# Side-chain swaps in a nanobody against a GLPGLI family protein

The target is a GLPGLI family protein from an uncultured Flavobacterium species.

Target sequence: MKKHLIILFFSIYSFSQKSGEIFYHIKIENDTTIKNNSIKKILNSAVKGSDYLVFSLKFNDSISKFELLDFMEINESKDVEIALSWCNYINPIYMNSFLKKIFFFTENKYGMFKKNEFLVIKEYYNDWLIYNESKIINGFTCYKSEYTLKSINRKGKEVKRIVTAWFCPELPYSFGPNGYCGLPGLILELQDKNITYGVKKIEFKKNNIEIPESTKKIEFNEYENILKQRILNQKTKVEDKKQN

Starting nanobody, numbered sequentially along the chain: QVQLVESGGGLVQAGGSLRLSCAASGRTSSIYAMGWFRQAPGKEREIVGAIFFDANAKYYADSVRGRVTISRDYAQNTVYLQMNSLKPEDTAVYYCAASSRRRPGPFIILGGYDYWGQGTQVTVSS

A model of the two together, with the target as the first chain:
């Protein structure tokens, strides 16, 4: 196959480069099974806003930083904000492949935290399932994998969904978009429900990336507990108003 | 140097279950991945599955997917292969293997392991 020869040459150069930057484009797709009109409007805005989103993942052998590129020129900031909310992007995300940890600061969106109130520490995504199914992405052979995401619905019940990722073993950096990581190679494509991250461009160059320092660090499960409690307190205030 | 010792093989009836263990010793901090392979009489050695130490990402061969599970005990440097719903076709010598180096492409998934155990026999009777 001609692509194997091209990949081999490019892979030799890539392996001599110990760092780089990936630019991801995102696509949010419509979901015609949604019947609620308010949710339809939100999704339509997210679809439009996603067209303007480009994310950067800077990486070296051990650390990466994922962040939204500047969008100040986008004239529909509401659509962009809804798209960012739809994909659960809050703040830049740092990943340390040696420690197997993910780091992000809290943000004051939604009123539940102050900006930089905590540095949240989360475990790497463990237990991806790899398949012997491959395709070429940006000149690299990538393999299909799946991760089971677990979450709690409004009734307190655990629900599961499948995230699909295509990772490149020839780029042996355990990083990916929006905090997804834990595969034995760089994630070049990832799909979570109706959200798809795809590689737009890859550049190999030296990067200086440092995990941020903070005196107020919390584990992700504690962050979730604080969030849950603050949401409950807000609901109690609303219920008290209704009874008066 | 890394040394690998398999255990847990034996005779089992079709439909039964068996758990293989692979204890790693020596310079185990350098291990990047561990795999389970098997070789039936007169056949080529084939991968059963692998676990990658980045974050325990796992691969299973199609012939065993859904019937086997690889797990890891970090404290004891041990990797397990749980096999369920065993068939006579699963009869083979099972080998544990480890790699201390990243390798490009499918080599780390399908081959390219630096260290091998002596193997343990699994026999599945009709």
């Amino acid at each position: 196959m001609k692509k194997h020869l091209i990949i081999l040459f490019f892979s030799i150069y890539s392996f001599s480069q110990k760092s780089g930057e990936i630019f991801y484009h995102i696509k949010i797709e419509n979901d015609t099974t949604i019947k609620n009109n308010s949710i339809k409007k939100i999704l339509n805005s997210a679809v439009k806003g996603s067209d303007y989103l480009v994310f950067s993942l800077k990486f070296n052998d051990s650390i990466s930083k994922f962040e939204l590129l500047d969008f100040m020129e986008i004239n529909e900031s509401k659509d962009v904000e809804i798209a960012l909310s739809w994909c659960n992007y809050i703040n830049p995300i740092y990943m340390n492949s040696f420690l197997k940890k993910i780091f992000f600061f809290t943000e004051n969106k939604y009123g539940m935290f102050k900006k930089n109130e905590f540095l949240v520490i989360k475990e790497y995504y463990n237990d991806w399932l790899i398949y012997n199914e491959s395709k070429i992405i940006n000149g690299f052979t990538c393999y299909k994998s799946e991760y089971t995401l677990k979450s709690i619905n409004r009734k307190g019940k655990e629900v599961k969904r499948i995230v699909t990722a295509w990772f490149c073993p020839e780029l042996p950096y355990s990083f990916g978009p929006n905090g997804y990581c834990g595969l034995p190679g760089l994630i070049l494509e990832l799909q979570d429900k109706n959200i798809t991250y795809g590689v737009k461009k890859i550049e190999f160059k030296k990067n200086n990336i440092e995990i941020p320092e903070s005196t107020k660090k919390i584990e992700f499960n504690e962050y979730e507990n604080i969030l849950k409690q603050r949401i409950l307190n807000q609901k109690t205030k609303v219920e008290d108003k209704k009874q008066n | 140097q890394v040394q690998l010792v398999e255990s847990g093989g034996g005779l089992v009836q079709a439909g039964g279950s068996l758990r293989l263990s692979c204890a790693a010793s020596g310079r185990t901090s350098s291990i990047y991945a561990m795999g389970w392979f098997r070789q039936a009489p007169g056949k080529e050695r084939e991968i059963v599955g692998a676990i990658f130490f980045d974050a325990n990402a796992k691969y299973y061969a199609d012939s065993v997917r859904g019937r086997v599970t690889i797990s890891r005990d970090y404290a004891q440097n041990t990797v397990y292969l749980q096999m369920n719903s065993l068939k006579p076709e699963d009869t083979a010598v099972y080998y544990c293997a480890a790699s201390s180096r990243r390798r490009p492409g499918p080599f780390i998934i399908l081959g390219g392991y630096d260290y091998w155990g002596q193997g343990t026999q699994v026999t599945v009777s009709s």

All structures here are computed, and every effect on binding is a prediction that no experiment has checked.

## N56I

What happens when Asn56, in the binder's CDR2, becomes a hydrophobic isoleucine?

The variant is a poorer predicted binder than the starting design, which remains the incumbent. Asn56 only grazes the target's Asp127 and Trp128, whereas isoleucine rests against its Lys100 and Asn126. The pose shifts, however. Binder Ala55 picks up target Leu183 and Pro184 but loses Gly182 and its backbone hydrogen bond with Asp127, while binder Phe52 parts from Pro184. The new packing probably does not repay the disturbance to the loop.

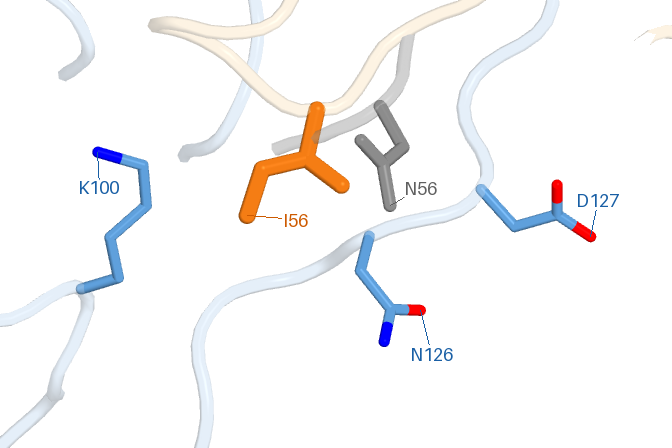
N56I beside target Lys100, Asn126 and Asp127, with the old side chain in gray, the new one in orange and target residues in blue. Throughout, dashed lines are the polar contacts of just the one model drawn; the description keeps to bonds found in a majority of the models.

## Y59I

How does the design respond if the aromatic Tyr59 of CDR2 gives way to isoleucine?

It is predicted to bind far more weakly, and the swap is dropped. Tyrosine lies along Ile130, Tyr131 and Asn132, at the end of a target strand. With isoleucine the binder cannot be placed reliably, so there are no new contacts to read. A flat ring may cover this stretch in a way that a short, branched side chain cannot.

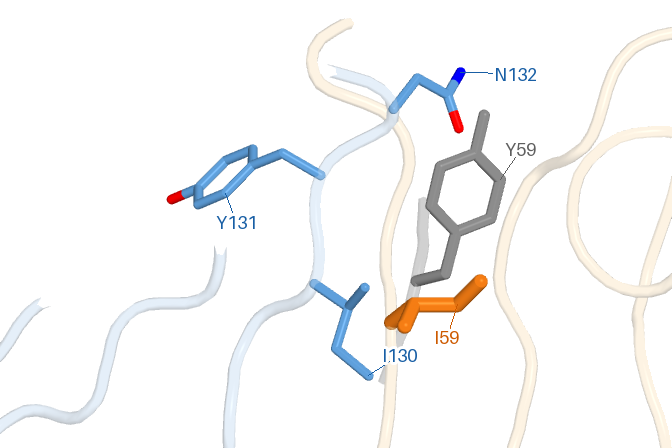
Y59I with target Ile130, Tyr131 and Asn132.

## N56R

What does a long, positively charged arginine do in place of the binder's Asn56?

It makes a much poorer predicted binder, so asparagine stays. The original residue hardly meets target Asp127 and Trp128, yet its replacement leaves the binding arrangement uncertain. Since isoleucine also hurts, asparagine may matter mainly for the shape of CDR2, as it readily adopts the backbone angles of tight turns.

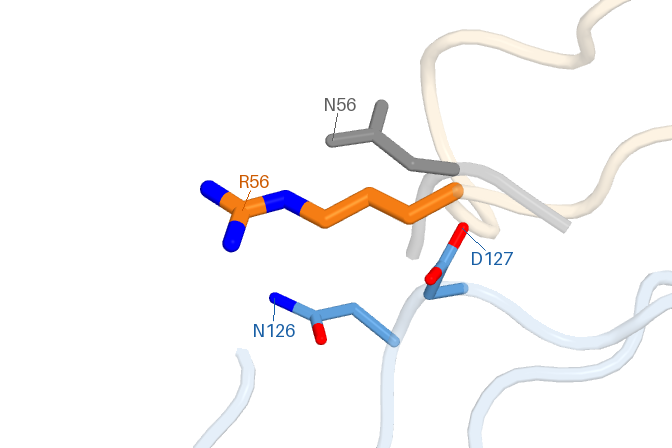
N56R near target Asn126 and Asp127.

## A55N

Ala55 of CDR2 is small and nonpolar. What follows from swapping it for asparagine?

Predicted binding weakens, and the incumbent stands. Alanine nestles against target Tyr124, Asn126 and Gly182 and shares a backbone hydrogen bond with Asp127. In a shifted pose, asparagine keeps only Gly182 from that set and adds Leu183. Binder Asn56 gains a hydrogen bond to the backbone of target Asn126, apparently too little compensation. The larger side chain likely prevents the loop from seating as before.

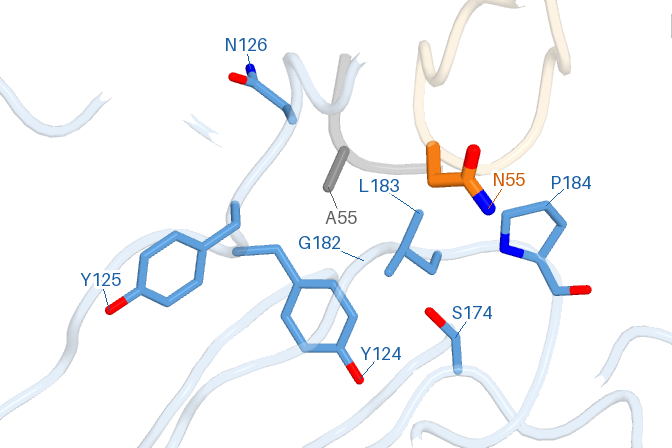
A55N among target residues including Tyr124, Asn126, Gly182 and Leu183.

## K58N

What is the effect of replacing Lys58 in CDR2 with a shorter, neutral asparagine?

The variant is predicted to bind much more weakly and is set aside. Lys58 forms a salt bridge with target Asp127, and its backbone hydrogen-bonds to the backbones of Trp128 and Ile130, much as neighboring strands pair. The variant has no dependable modeled placement. Asparagine could in principle keep the backbone bonds, so the missing charge and reach are the likelier cause.

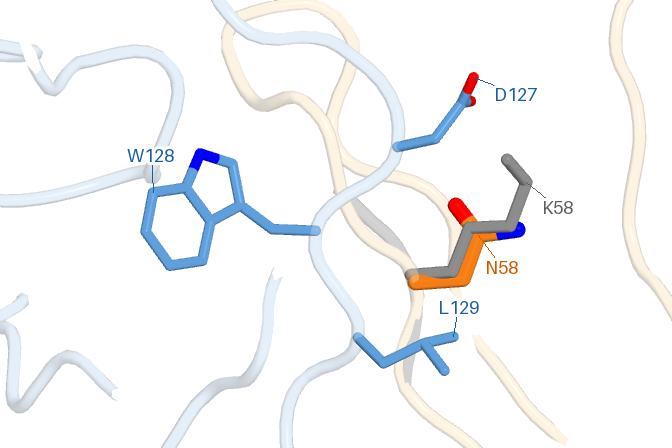
K58N laid onto the earlier design's pose, with target Asp127, Trp128 and Leu129.

## A57W

How does the binder fare with tryptophan in place of Ala57 in CDR2?

It is a far poorer predicted binder, and the starting design is still the incumbent. Alanine sits against target Ile130, right beside the backbone pairing made by binder Lys58. With tryptophan, no trustworthy pose emerges. The neighborhood is hydrophobic, but a bulky double ring plausibly holds the two backbones apart.

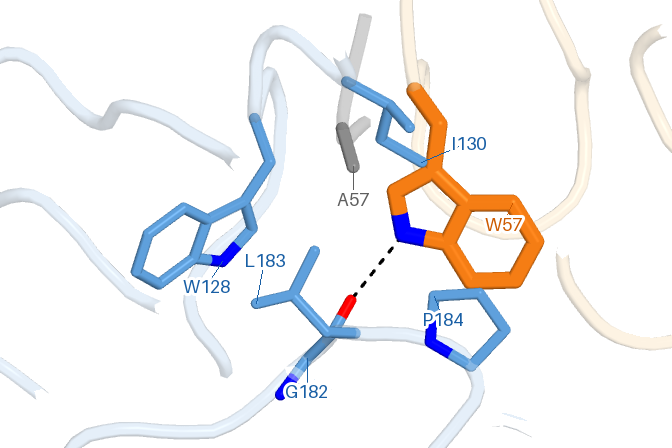
A57W with target Trp128, Ile130, Gly182, Leu183 and Pro184.

## A57P/G105V

What results when Ala57 in CDR2 becomes proline and Gly105 in CDR3 becomes valine?

The pair is predicted to bind more tightly, and this variant becomes the incumbent. Pro57 keeps alanine's contact with target Ile130 and adds Trp128. Gly105 merely skims target Tyr143, Pro169 and Glu170, whereas valine presses against Ile130, Tyr143 and Phe167. As the pose adjusts, binder Asp54 gains a salt bridge with target Lys100, and binder Arg102 a hydrogen bond to the backbone of target Pro184.

Both swaps add compact nonpolar surface and restrict the backbone, which may suit the hydrophobic patch around target Ile130. Because they arrive together, neither can take the credit alone.

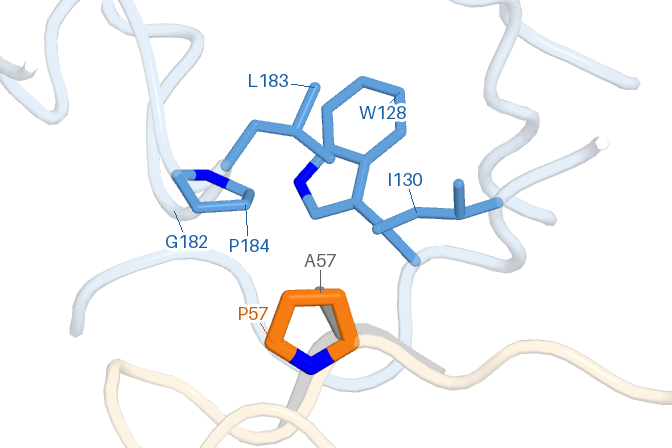
A57P with target Trp128, Ile130, Gly182, Leu183 and Pro184.

## Y59H

With A57P/G105V in place, what does histidine do at the binder's position 59?

It gives a better predicted binder and is carried forward. Tyrosine's packing along target Ile130, Tyr131 and Asn132 is exchanged for a hydrogen bond to the backbone of Ile130. Unlike the isoleucine tried earlier, histidine keeps a flat ring and offers polar nitrogens, a combination that seems to suit the exposed edge of a strand.

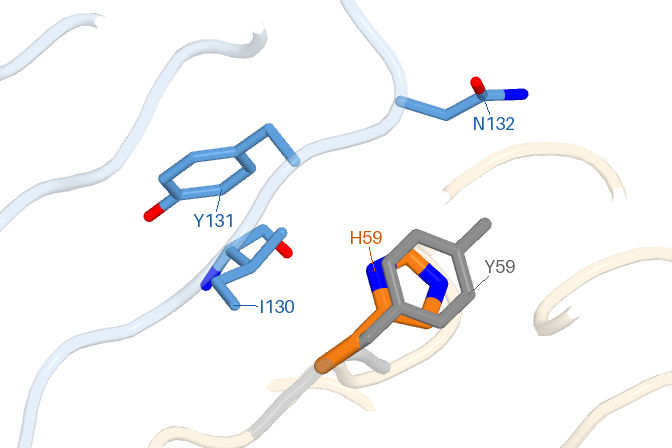
Y59H alongside target Ile130, Tyr131 and Asn132.

## S100L

What changes if Ser100 in CDR3 becomes a larger, hydrophobic leucine?

Predicted binding is about the same, so the incumbent keeps serine. Neither residue makes a lasting contact with the target. The added hydrophobic surface presumably earns nothing because it has no partner across the interface.

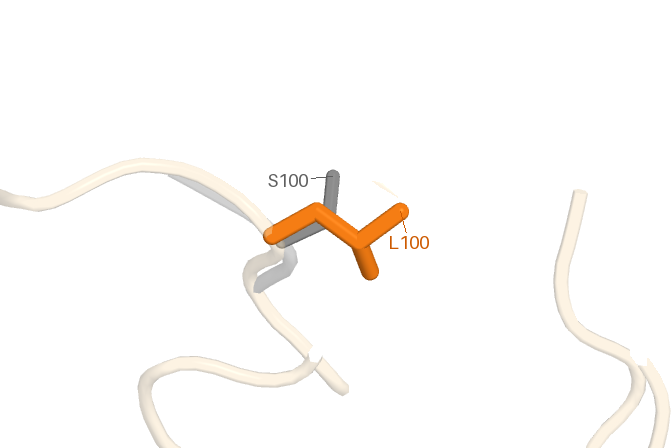
S100L, with no target residue near enough to be drawn.

## I108L

What comes of exchanging Ile108 in CDR3 for its isomer, leucine?

The result is a much poorer predicted binder, and isoleucine is retained. Neither side chain steadily touches the target, so the contacts do not explain the loss. One possibility is that isoleucine's branching supports the conformation of CDR3 from within the nanobody.

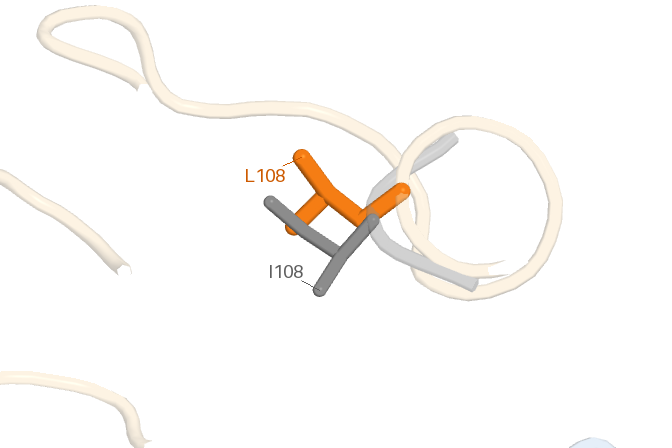
I108L, with no target residue in drawing range.

## R102E

How does the design respond to a charge reversal in CDR3, from Arg102 to glutamate?

It is predicted to bind far more weakly, and the incumbent is unchanged. Arginine lies against target Pro172 and hydrogen-bonds to the backbones of Pro169 and Pro184. Glutamate cannot donate such bonds and only brushes Pro172.

Elsewhere, binder Tyr32, Ala55 and Val105 lose their packing with target Pro184, Lys100 and Ile130, respectively. Other contacts appear, including binder Pro57 with target Leu183, but they do not make up the difference. Arginine probably anchors CDR3 by reaching the target's backbone carbonyls.

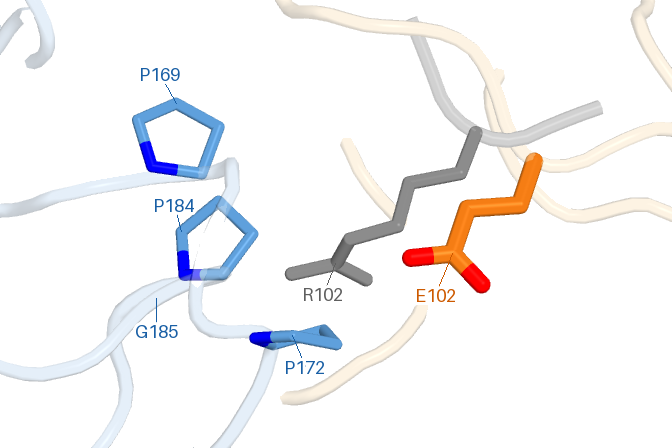
R102E with target Pro169, Pro172, Pro184 and Gly185.

## N56E

What does a negatively charged glutamate do in place of the binder's Asn56?

The variant is a poorer predicted binder and is not kept. Both residues make only glancing contact with target Asn126, which leaves the decline unexplained at the interface. Hydrophobic, positive and negative replacements have all lost ground, consistent with asparagine helping to shape the loop.

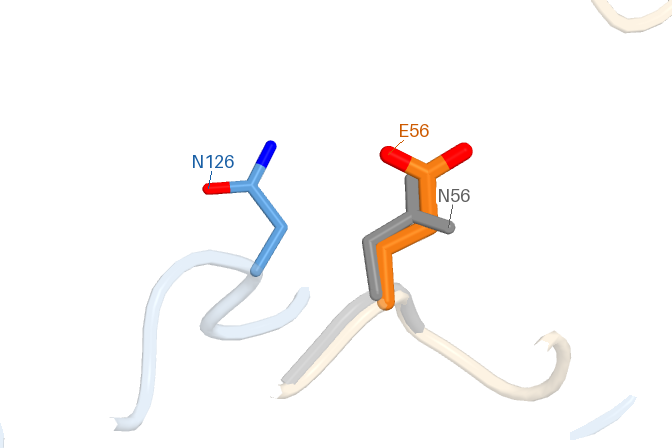
N56E next to target Asn126.

## V105A

What happens when Val105 in CDR3 is trimmed to alanine?

Predicted binding becomes much weaker, so valine stays. In the incumbent, valine rests on target Ile130 and Tyr143, while alanine meets Phe167 instead. Target Pro184 also loses its packing with binder Tyr32 and Phe52 and its hydrogen bond from binder Arg102. Valine's bulk appears to help seat the wider interface. This suggests that it contributes to the gain from A57P/G105V, though the share due to proline remains unknown.

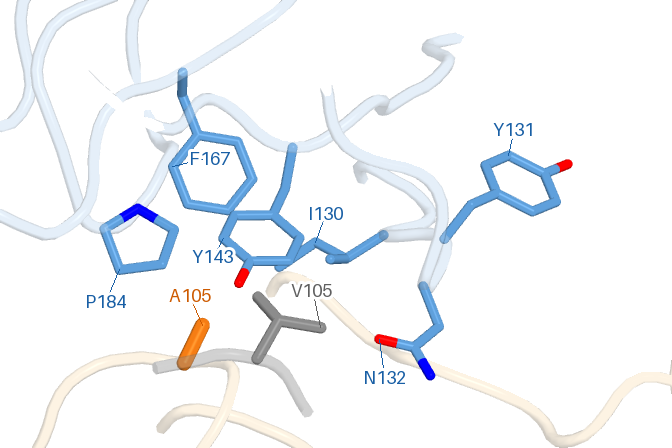
V105A among target residues including Ile130, Tyr143, Phe167 and Pro184.

## D54E

What is the effect of lengthening Asp54 in CDR2 to glutamate, with the same charge?

This variant is predicted to bind more tightly and becomes the incumbent. Glutamate preserves aspartate's salt bridge with target Lys100, adds a hydrogen bond to Ser174, and lies against Ser174 and Pro184. Binder Pro57 also gains contact with target Leu183, and binder Arg65 a hydrogen bond to target Tyr131. The extra methylene probably lets the acid reach new partners without giving up the old one.

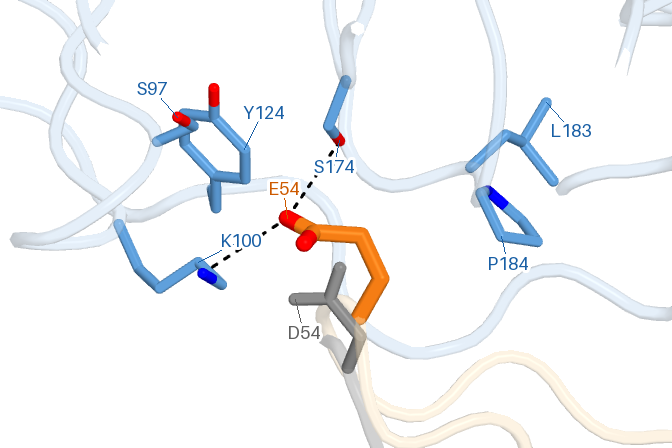
D54E among target residues including Lys100, Ser174 and Pro184.

## D54E/A57P/Y59H/G105V and what the target favors

The best design overall carries D54E/A57P/Y59H/G105V. It is a far better predicted binder than the starting nanobody, and its interface is modeled with confidence.

Final sequence: QVQLVESGGGLVQAGGSLRLSCAASGRTSSIYAMGWFRQAPGKEREIVGAIFFEANPKHYADSVRGRVTISRDYAQNTVYLQMNSLKPEDTAVYYCAASSRRRPVPFIILGGYDYWGQGTQVTVSS

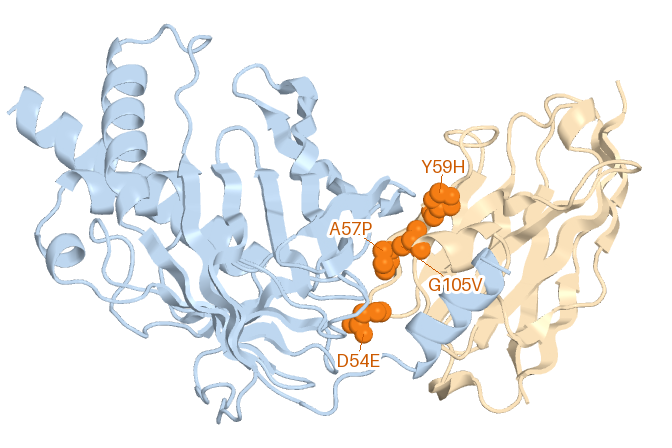
The whole final complex, with the target in pale blue, the binder in pale orange and the side chains changed by D54E/A57P/Y59H/G105V as orange spheres.

The predictions favor a binder whose CDR2 runs closely along the target from Asp127 to Ile130. That calls for lysine at binder position 58 to pair with target Asp127, a hydrogen-bonding ring at 59, and compact residues at 55 and 57. At binder position 54, they favor an acid long enough to reach both Lys100 and Ser174 of the target.

In CDR3, they favor a valine-sized hydrophobe at 105 against target Ile130 and Tyr143, and a long hydrogen-bond donor at 102 for the backbone at target Pro169 and Pro184. Binder Tyr32 and Phe52 on target Pro184, and framework Tyr60 and Arg65 on target Leu129 and Tyr131, add support, though no swap tests them.

The predictions disfavor bulk at binder positions 55 and 57, asparagine at 58, isoleucine at 59, an acid at 102 and a smaller side chain at 105. They also favor leaving the binder's Asn56 and Ile108 alone, even though these residues have little or no contact with the target.